# Review of minibinder substitutions against a Fusobacteriaceae nucleotidyltransferase domain-containing protein

The target was a nucleotidyltransferase domain-containing protein from Fusobacteriaceae.

Target sequence: MKDEIIQIILEKLKDIDKEIVYIFGSYAKKENTEDSDVDIAFYSKDEYDSFDIFLLAQEISSEIKKEVDLVQLKNSSTVFQKEVVENGIYIYEKSSTLREKFELLVYKKYFKLNEERKEIIDNYEV

Starting binder sequence: SFHLSAREFQNVLSRALDDDELMDLMVEKMRKKGIEFRTALELLSKLYEFFVEQGDDLSDDDFDDFMAENFSDEDARIFDEVFLEIYQL

Modelled complex:
Amino acid sequence: MKDEIIQIILEKLKDIDKEIVYIFGSYAKKENTEDSDVDIAFYSKDEYDSFDIFLLAQEISSEIKKEVDLVQLKNSSTVFQKEVVENGIYIYEKSSTLREKFELLVYKKYFKLNEERKEIIDNYEV
Amino acid sequence: SFHLSAREFQNVLSRALDDDELMDLMVEKMRKKGIEFRTALELLSKLYEFFVEQGDDLSDDDFDDFMAENFSDEDARIFDEVFLEIYQL
Repeated sequence: MKDEIIQIILEKLKDIDKEIVYIFGSYAKKENTEDSDVDIAFYSKDEYDSFDIFLLAQEISSEIKKEVDLVQLKNSSTVFQKEVVENGIYIYEKSSTLREKFELLVYKKYFKLNEERKEIIDNYEV
Repeated sequence: SFHLSAREFQNVLSRALDDDELMDLMVEKMRKKGIEFRTALELLSKLYEFFVEQGDDLSDDDFDDFMAENFSDEDARIFDEVFLEIYQL
């Protein structure tokens, strides 16, 4: 991802009191094309209004000329948080201590869900 | 082979999952011994998933095979040392 795009994203997110910003999806996996969406996730201790986050995504989209998804990790499922933490690329951190604490918490929550997922898979057997 | 049995590894991991201070200590010990933070989390995740998949069928032979297939010799040694240190707490 170009540094100019990263700087635009971070400038637009300047008023969010964020601990971490990740890029995820096709850009993080280096499977993106020119038409790929830019998938952005952030972690904040504060909860932001969903409509305000949607409008902010549209502002970023207008400036970088790409479709943008912007997601609050605080409100997201544990499975989604694990995907972002494991396979995403952080482009901002307030401190490495805070990021590592959050990432470890996500893995711990994911571990507790693993038995529930196994039960769902077993129920699909014929 | 390892100092701990497969079941003892499982019990140490379960203790750490229920105790945030113990989990932090486990990861920090791995870092001090040379395993990078994200690698430690990925390996812990693989280990946990193995224990869930085995359930009551967990054996030392299957554990040894799993560790040989998924861990470098150095990472496996570090996990053995860290888990033993925590087991003794």

The structures and binding effects described here came from a prediction model, so they are plausible estimates and none was measured.

## 1. E53F

E53F, in the binder's third helix, left predicted binding unchanged from the starting design. Neither the glutamate nor the phenylalanine kept a steady contact with the target, so the added ring apparently had nothing to rest against. The starting design remained the parent, the design on which the next mutant was built.

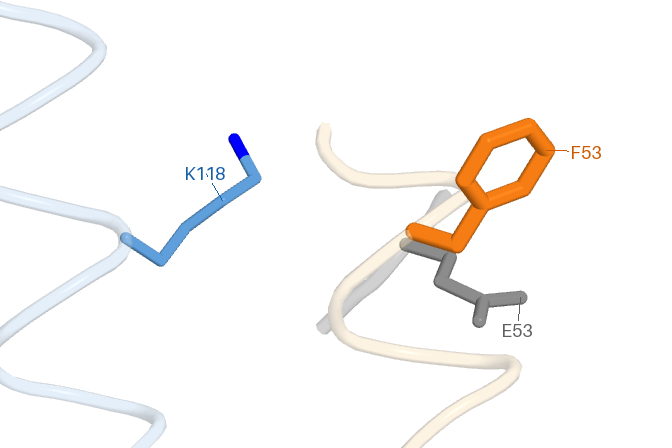
E53F is shown with target K118, with the old side chain in gray, the new one in orange and the target in blue. In every panel, a dashed line is a polar contact in that particular model; the text counts only contacts that most of the models share.

## 2. F37N

The F37N mutant, in helix 3, underperformed the parent in silico and was dropped. F37 had lain against target E100, which the smaller, polar asparagine only grazed. Binder R31 also lost its salt bridge to E100, and binder Y48 its hydrogen bond to the backbone of target F111. The ring probably supplied bulk that helped seat the binder.

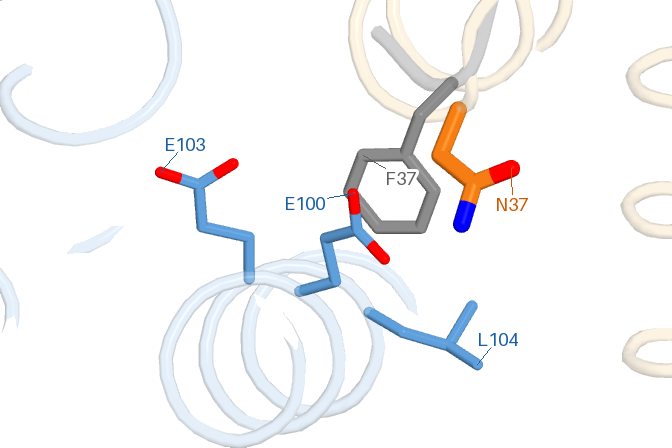
F37N is shown with target E100, E103 and L104.

## 3. M23Y

Predicted binding was unchanged by M23Y in helix 2. The methionine had rested on target L104 and K108. Tyrosine kept those contacts, reached target F111 and hydrogen-bonded to the L104 backbone, while binder F37 replaced binder L41 against L104. The site seemed to have room for a ring without rewarding it, and M23 was retained.

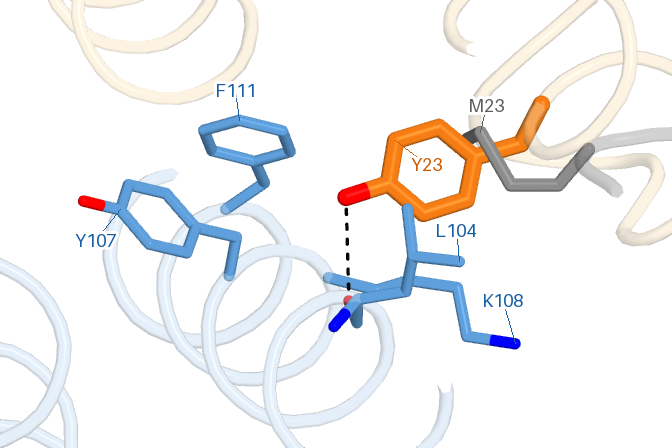
M23Y appears alongside target L104, Y107, K108 and F111.

## 4. L41I

L41I, in helix 3, brought a predicted loss and was not kept. Leucine had spanned target E103, L104 and Y107, whereas isoleucine met only Y107. Binder S45 also lost contact with Y107, and binder R38 its hydrogen bond to the backbone of target G88. Since the two side chains are isomers, shape was the likely cause: isoleucine branches closer to the backbone and carries less bulk at its tip.

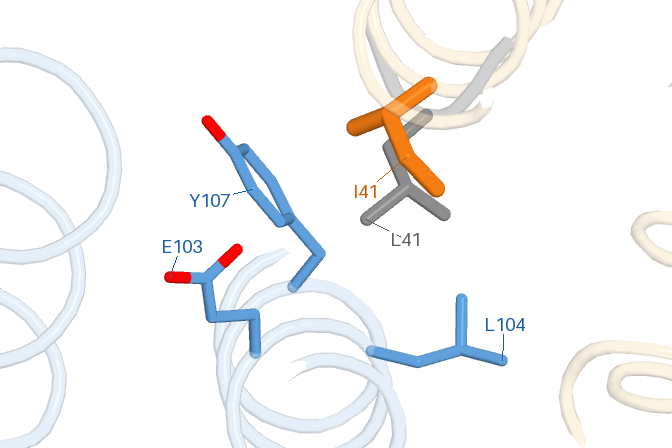
L41I is drawn with target E103, L104 and Y107.

## 5. R38L

The helix 3 substitution R38L was neutral in silico. Arginine had formed a salt bridge with target E103 and hydrogen bonds to the backbone of target V85 and G88, but lay near the like charge of target R99. Leucine only brushed target V85, E103 and Y107. Relief of that repulsion, or new packing elsewhere such as binder M23 against target F111, may have offset the lost bonds. The parent kept R38.

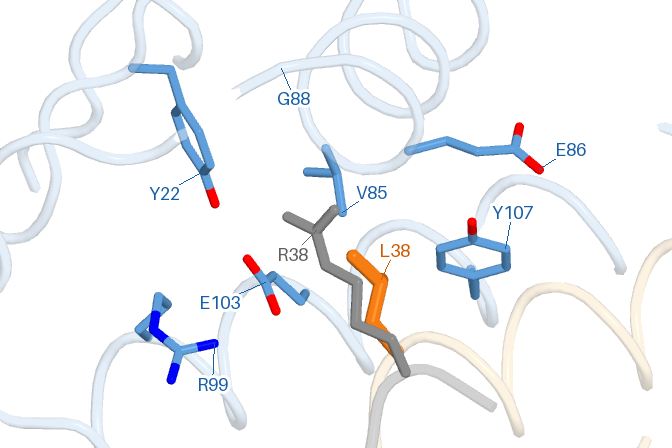
R38L is shown among target residues including V85, G88, R99, E103 and Y107.

## 6. Y48Q

Y48Q, in helix 3, produced a large predicted gain and became the new parent. Tyrosine had contacted target F111 and N114 and hydrogen-bonded to the F111 backbone. Glutamine preserved the bond and the packing at F111 but gave up the packing at N114. Along the same helix, binder E42 came against target E86 and binder V52 against target K118.

A slimmer, flexible side chain may have let the helix settle better while still supplying the hydrogen bond. However, the same E42 and V52 contacts had appeared in the neutral R38L mutant, so the contacts did not explain the size of the gain.

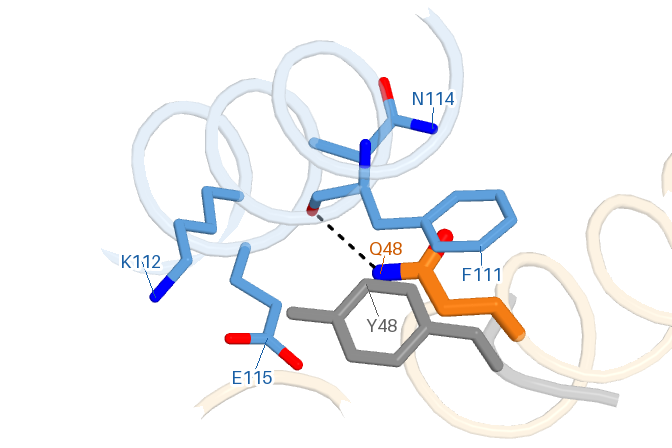
Y48Q is shown with target F111, K112, N114 and E115.

## 7. R31P

R31P, in helix 2, matched the new parent in silico and was not adopted. The arginine's salt bridge with target E100 disappeared, and proline made no lasting contact in its place, suggesting that this ion pair contributed little. Proline lacks a backbone NH and usually destabilizes a helix, a cost that was not evident in this prediction.

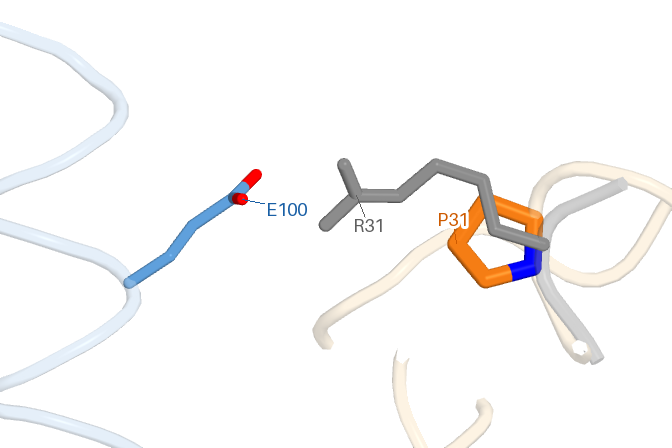
R31P appears with target E100.

## 8. V52Q

V52Q, in helix 3, was not expected to alter affinity. Valine had leaned on target K118, whereas glutamine lay against target N114 and hydrogen-bonded to its backbone and to target E115. Meanwhile, the salt bridges from binder D18 to target K112 and from binder D20 to target K108 were lost. The polar gains and losses may have cancelled, and V52 stayed.

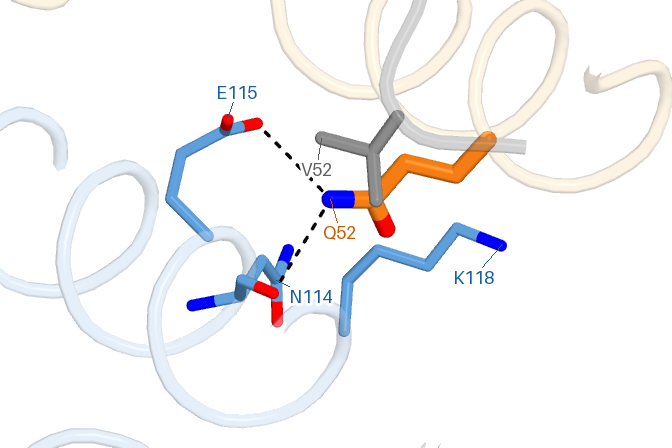
V52Q is drawn with target N114, E115 and K118.

## 9. R31L

With R31L in helix 2, predicted binding was unchanged and the parent stood. Like proline, leucine gave up the salt bridge to target E100 and found no steady partner. Contacts shifted elsewhere, with binder Q48 gaining a hydrogen bond to target E115 and binder D18 and D20 losing their salt bridges. Agreement between such different replacements supported the inference that R31 was dispensable.

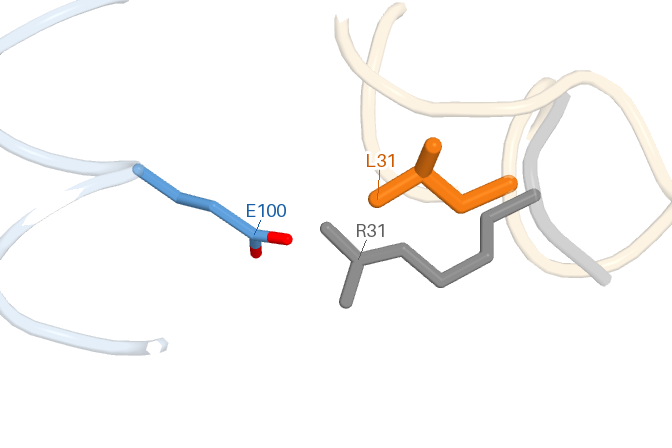
R31L is shown with target E100.

## 10. E53Y

The E53Y mutant, in helix 3, gave neither a predicted gain nor a loss. In this parent the glutamate only skimmed target K118, and tyrosine did the same. As with E53F, the position seemed too peripheral for an aromatic ring to bury useful surface. E53 was retained.

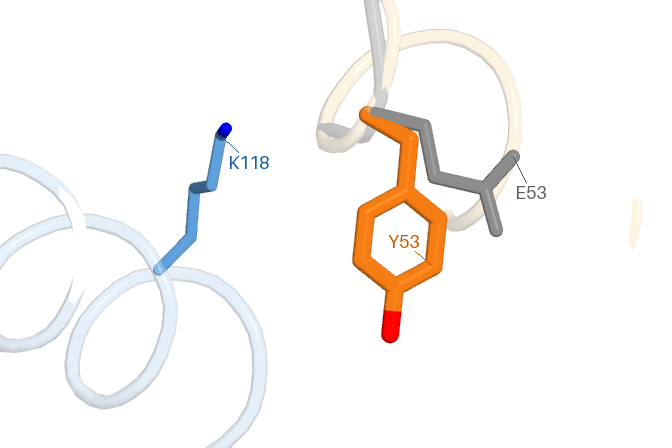
E53Y appears with target K118.

## 11. S45M

S45M, in helix 3, was expected to reduce affinity and was set aside. Serine had sat against target Y107 and F111. Methionine kept those contacts and extended to target K82 and Y110, but binder L41 lost contact with target E103 and binder E42 with target E86. Although it touched more of the target, the longer side chain may have crowded a spot better suited to a small, polar residue.

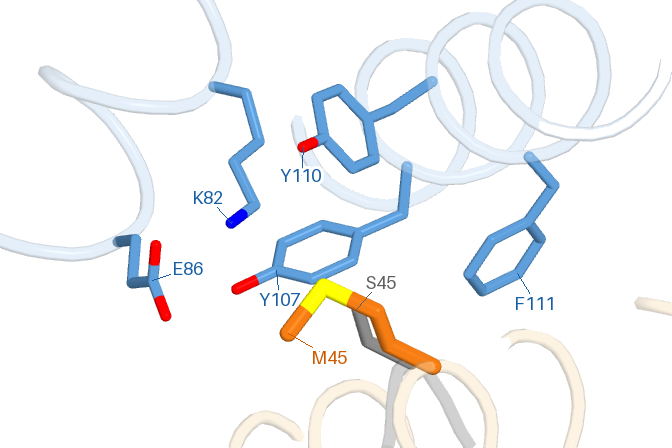
S45M is shown with target K82, E86, Y107, Y110 and F111.

## 12. D20I

Predicted binding held steady with D20I in helix 2. The aspartate's salt bridge to target K108 gave way to nonpolar contact with target L104 and K108, as lysine offers a hydrocarbon stem as well as a charged tip. Binder D24 also reached L104 while binder L41 left it. Either chemistry appeared acceptable here, and the parent kept D20.

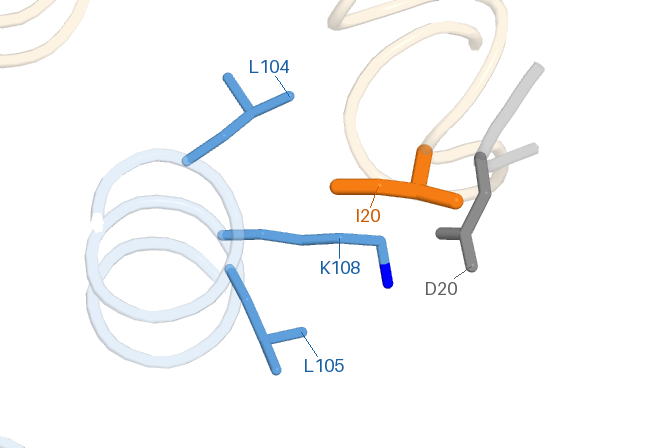
D20I is drawn with target L104, L105 and K108.

## 13. E49D

E49D, in helix 3, performed on a par with the parent in silico. Glutamate had made only glancing contact with target K82, Y110 and N114, while the shorter aspartate hydrogen-bonded to Y110 and N114. Such bonds replace bonds to water and may have yielded little net benefit, especially as other contacts, including binder S45 with target F111, were lost. The substitution was not carried forward.

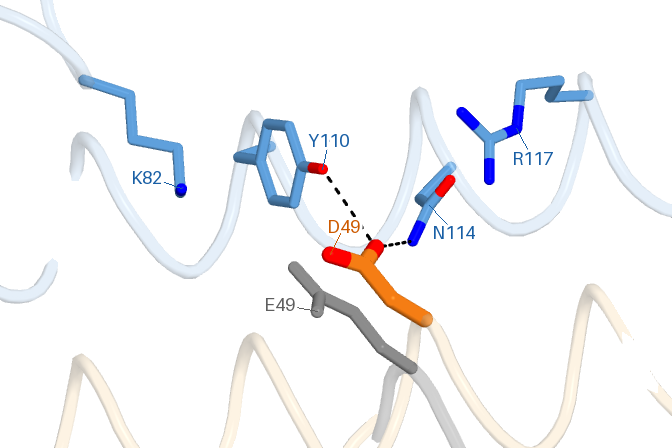
E49D appears with target K82, Y110, N114 and R117.

## 14. L41F

L41F, in helix 3, caused a large predicted loss and was discarded. Phenylalanine kept the leucine's contacts with target L104 and Y107 but exchanged target E103 for F111. Salt bridges from binder D18 to target K112 and from binder R31 to target E100 also broke, hinting that the rigid ring displaced the binder. Together with L41I, this pointed to a site sensitive to both size and shape, where hydrophobicity alone was not enough.

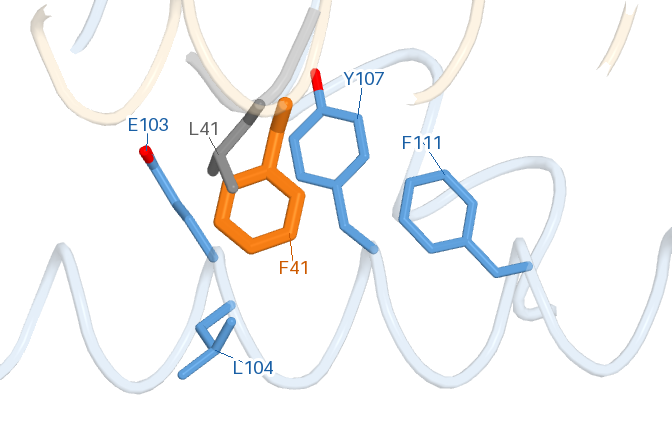
L41F is shown with target E103, L104, Y107 and F111.

## 15. L17I

Predicted binding was improved by L17I in helix 1, which joined Y48Q in the parent. Leucine had contacted target F111 and made a backbone hydrogen bond to target K112. Isoleucine instead nestled against target F111, K112 and E115, and its branching may have fitted the ring and the neighboring side-chain stems more closely.

Binder D20 moved its salt bridge from target K108 to K112, replacing binder D18. Binder Q48 gained packing against target N114 and a hydrogen bond to E115, although those additions had also occurred in the neutral R31L and E49D mutants and were unlikely to explain the gain alone.

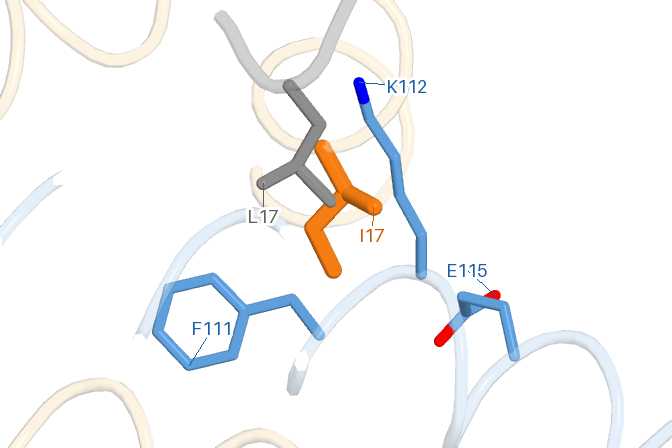
L17I is drawn with target F111, K112 and E115.

## 16. Q48N

Q48N, in helix 3, left predicted binding level with that of the updated parent. Asparagine still touched target F111 and hydrogen-bonded to target N114, but lacked the glutamine's bonds to the F111 backbone and target E115. Binder L44 came into contact with F111. Those lost bonds therefore seemed optional, and the advantage over tyrosine may have lain in the smaller size that the amides share. Q48 stayed.

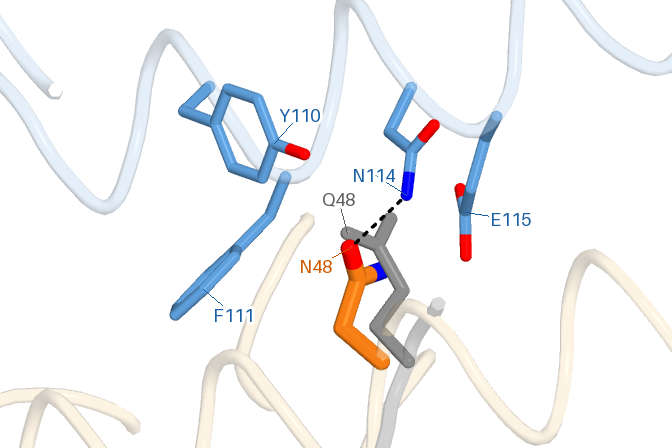
Q48N appears with target Y110, F111, N114 and E115.

## 17. I17V

No change in affinity was expected from I17V in helix 1, and the parent kept I17. Valine reached the same target residues, F111, K112 and E115, while binder S14 took over from binder Q48 in hydrogen-bonding to E115. Valine and isoleucine both branch at the beta carbon, unlike leucine, so that feature probably mattered more than length.

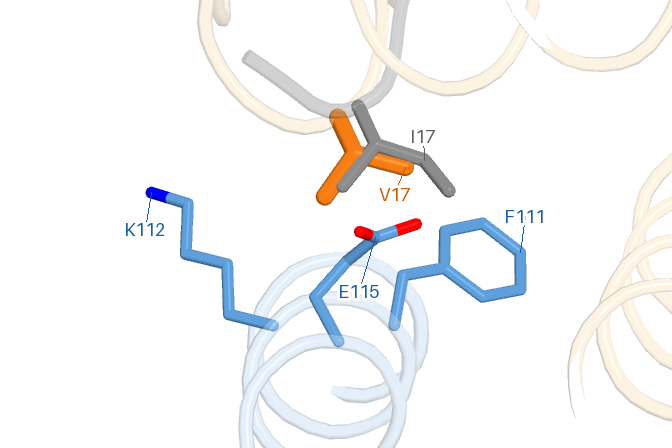
I17V is shown with target F111, K112 and E115.

## 18. R38E

The charge reversal R38E, in helix 3, left predicted binding unchanged and was not kept. Arginine had paired with target E103 while lying near target R99. Glutamate did the opposite, pairing with R99 near the like charge of E103, and lost the hydrogen bonds to the backbone of target V85 and G88. Either charge met both attraction and repulsion, which could also explain why uncharged leucine had fared similarly.

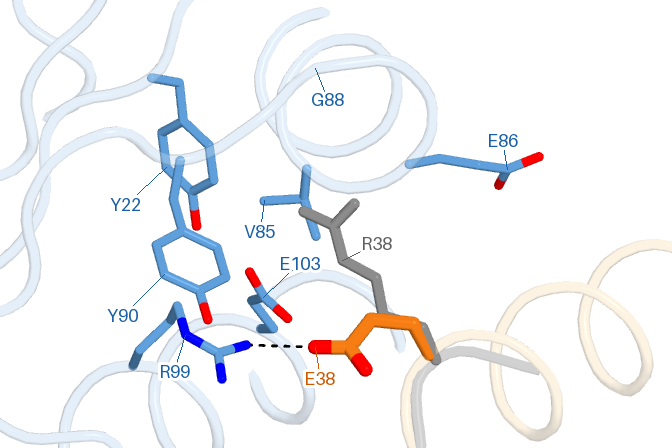
R38E is drawn among target residues including V85, G88, R99 and E103.

## The final design and what the predictions favored

The best design carried L17I and Y48Q. It outperformed the starting binder in silico by a wide margin, and its interface was predicted with confidence.

Final binder sequence: SFHLSAREFQNVLSRAIDDDELMDLMVEKMRKKGIEFRTALELLSKLQEFFVEQGDDLSDDDFDDFMAENFSDEDARIFDEVFLEIYQL

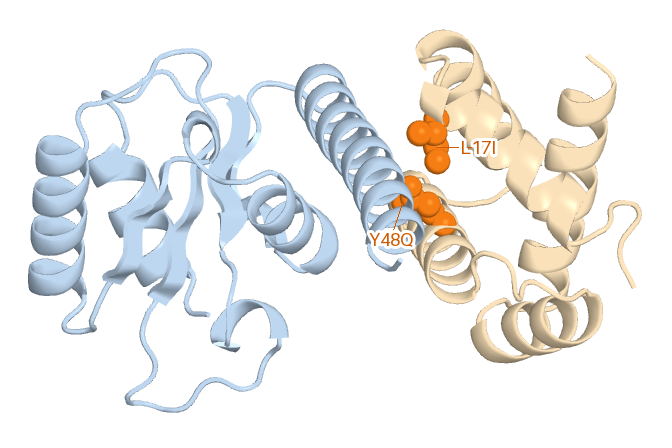
The whole final complex is shown with the target in pale blue, the binder in pale orange and the L17I and Y48Q side chains as orange spheres.

The modelled interface centered on the target's helical surface from E100 to K118, particularly L104, Y107 and F111. The predictions favored leucine at binder position 41, against target L104 and Y107, and phenylalanine over asparagine at 37, against target E100 and L104. Around target F111, they favored a beta-branched isoleucine or valine at binder position 17 and a glutamine or asparagine at 48. At binder position 45 they preferred the small serine, which in the final design touched target Y107 and hydrogen-bonded to target K82.

Binder positions 20, 23, 31, 38, 49, 52 and 53 tolerated the replacements tried, and extra hydrogen bonds or aromatic rings there brought no predicted benefit. The choices to avoid, on these predictions, were phenylalanine or isoleucine at 41, asparagine at 37, methionine at 45 and a return to tyrosine at 48 or leucine at 17. Overall, the predictions favored side chains of well-matched size and shape at the center of the interface over additional contacts around it.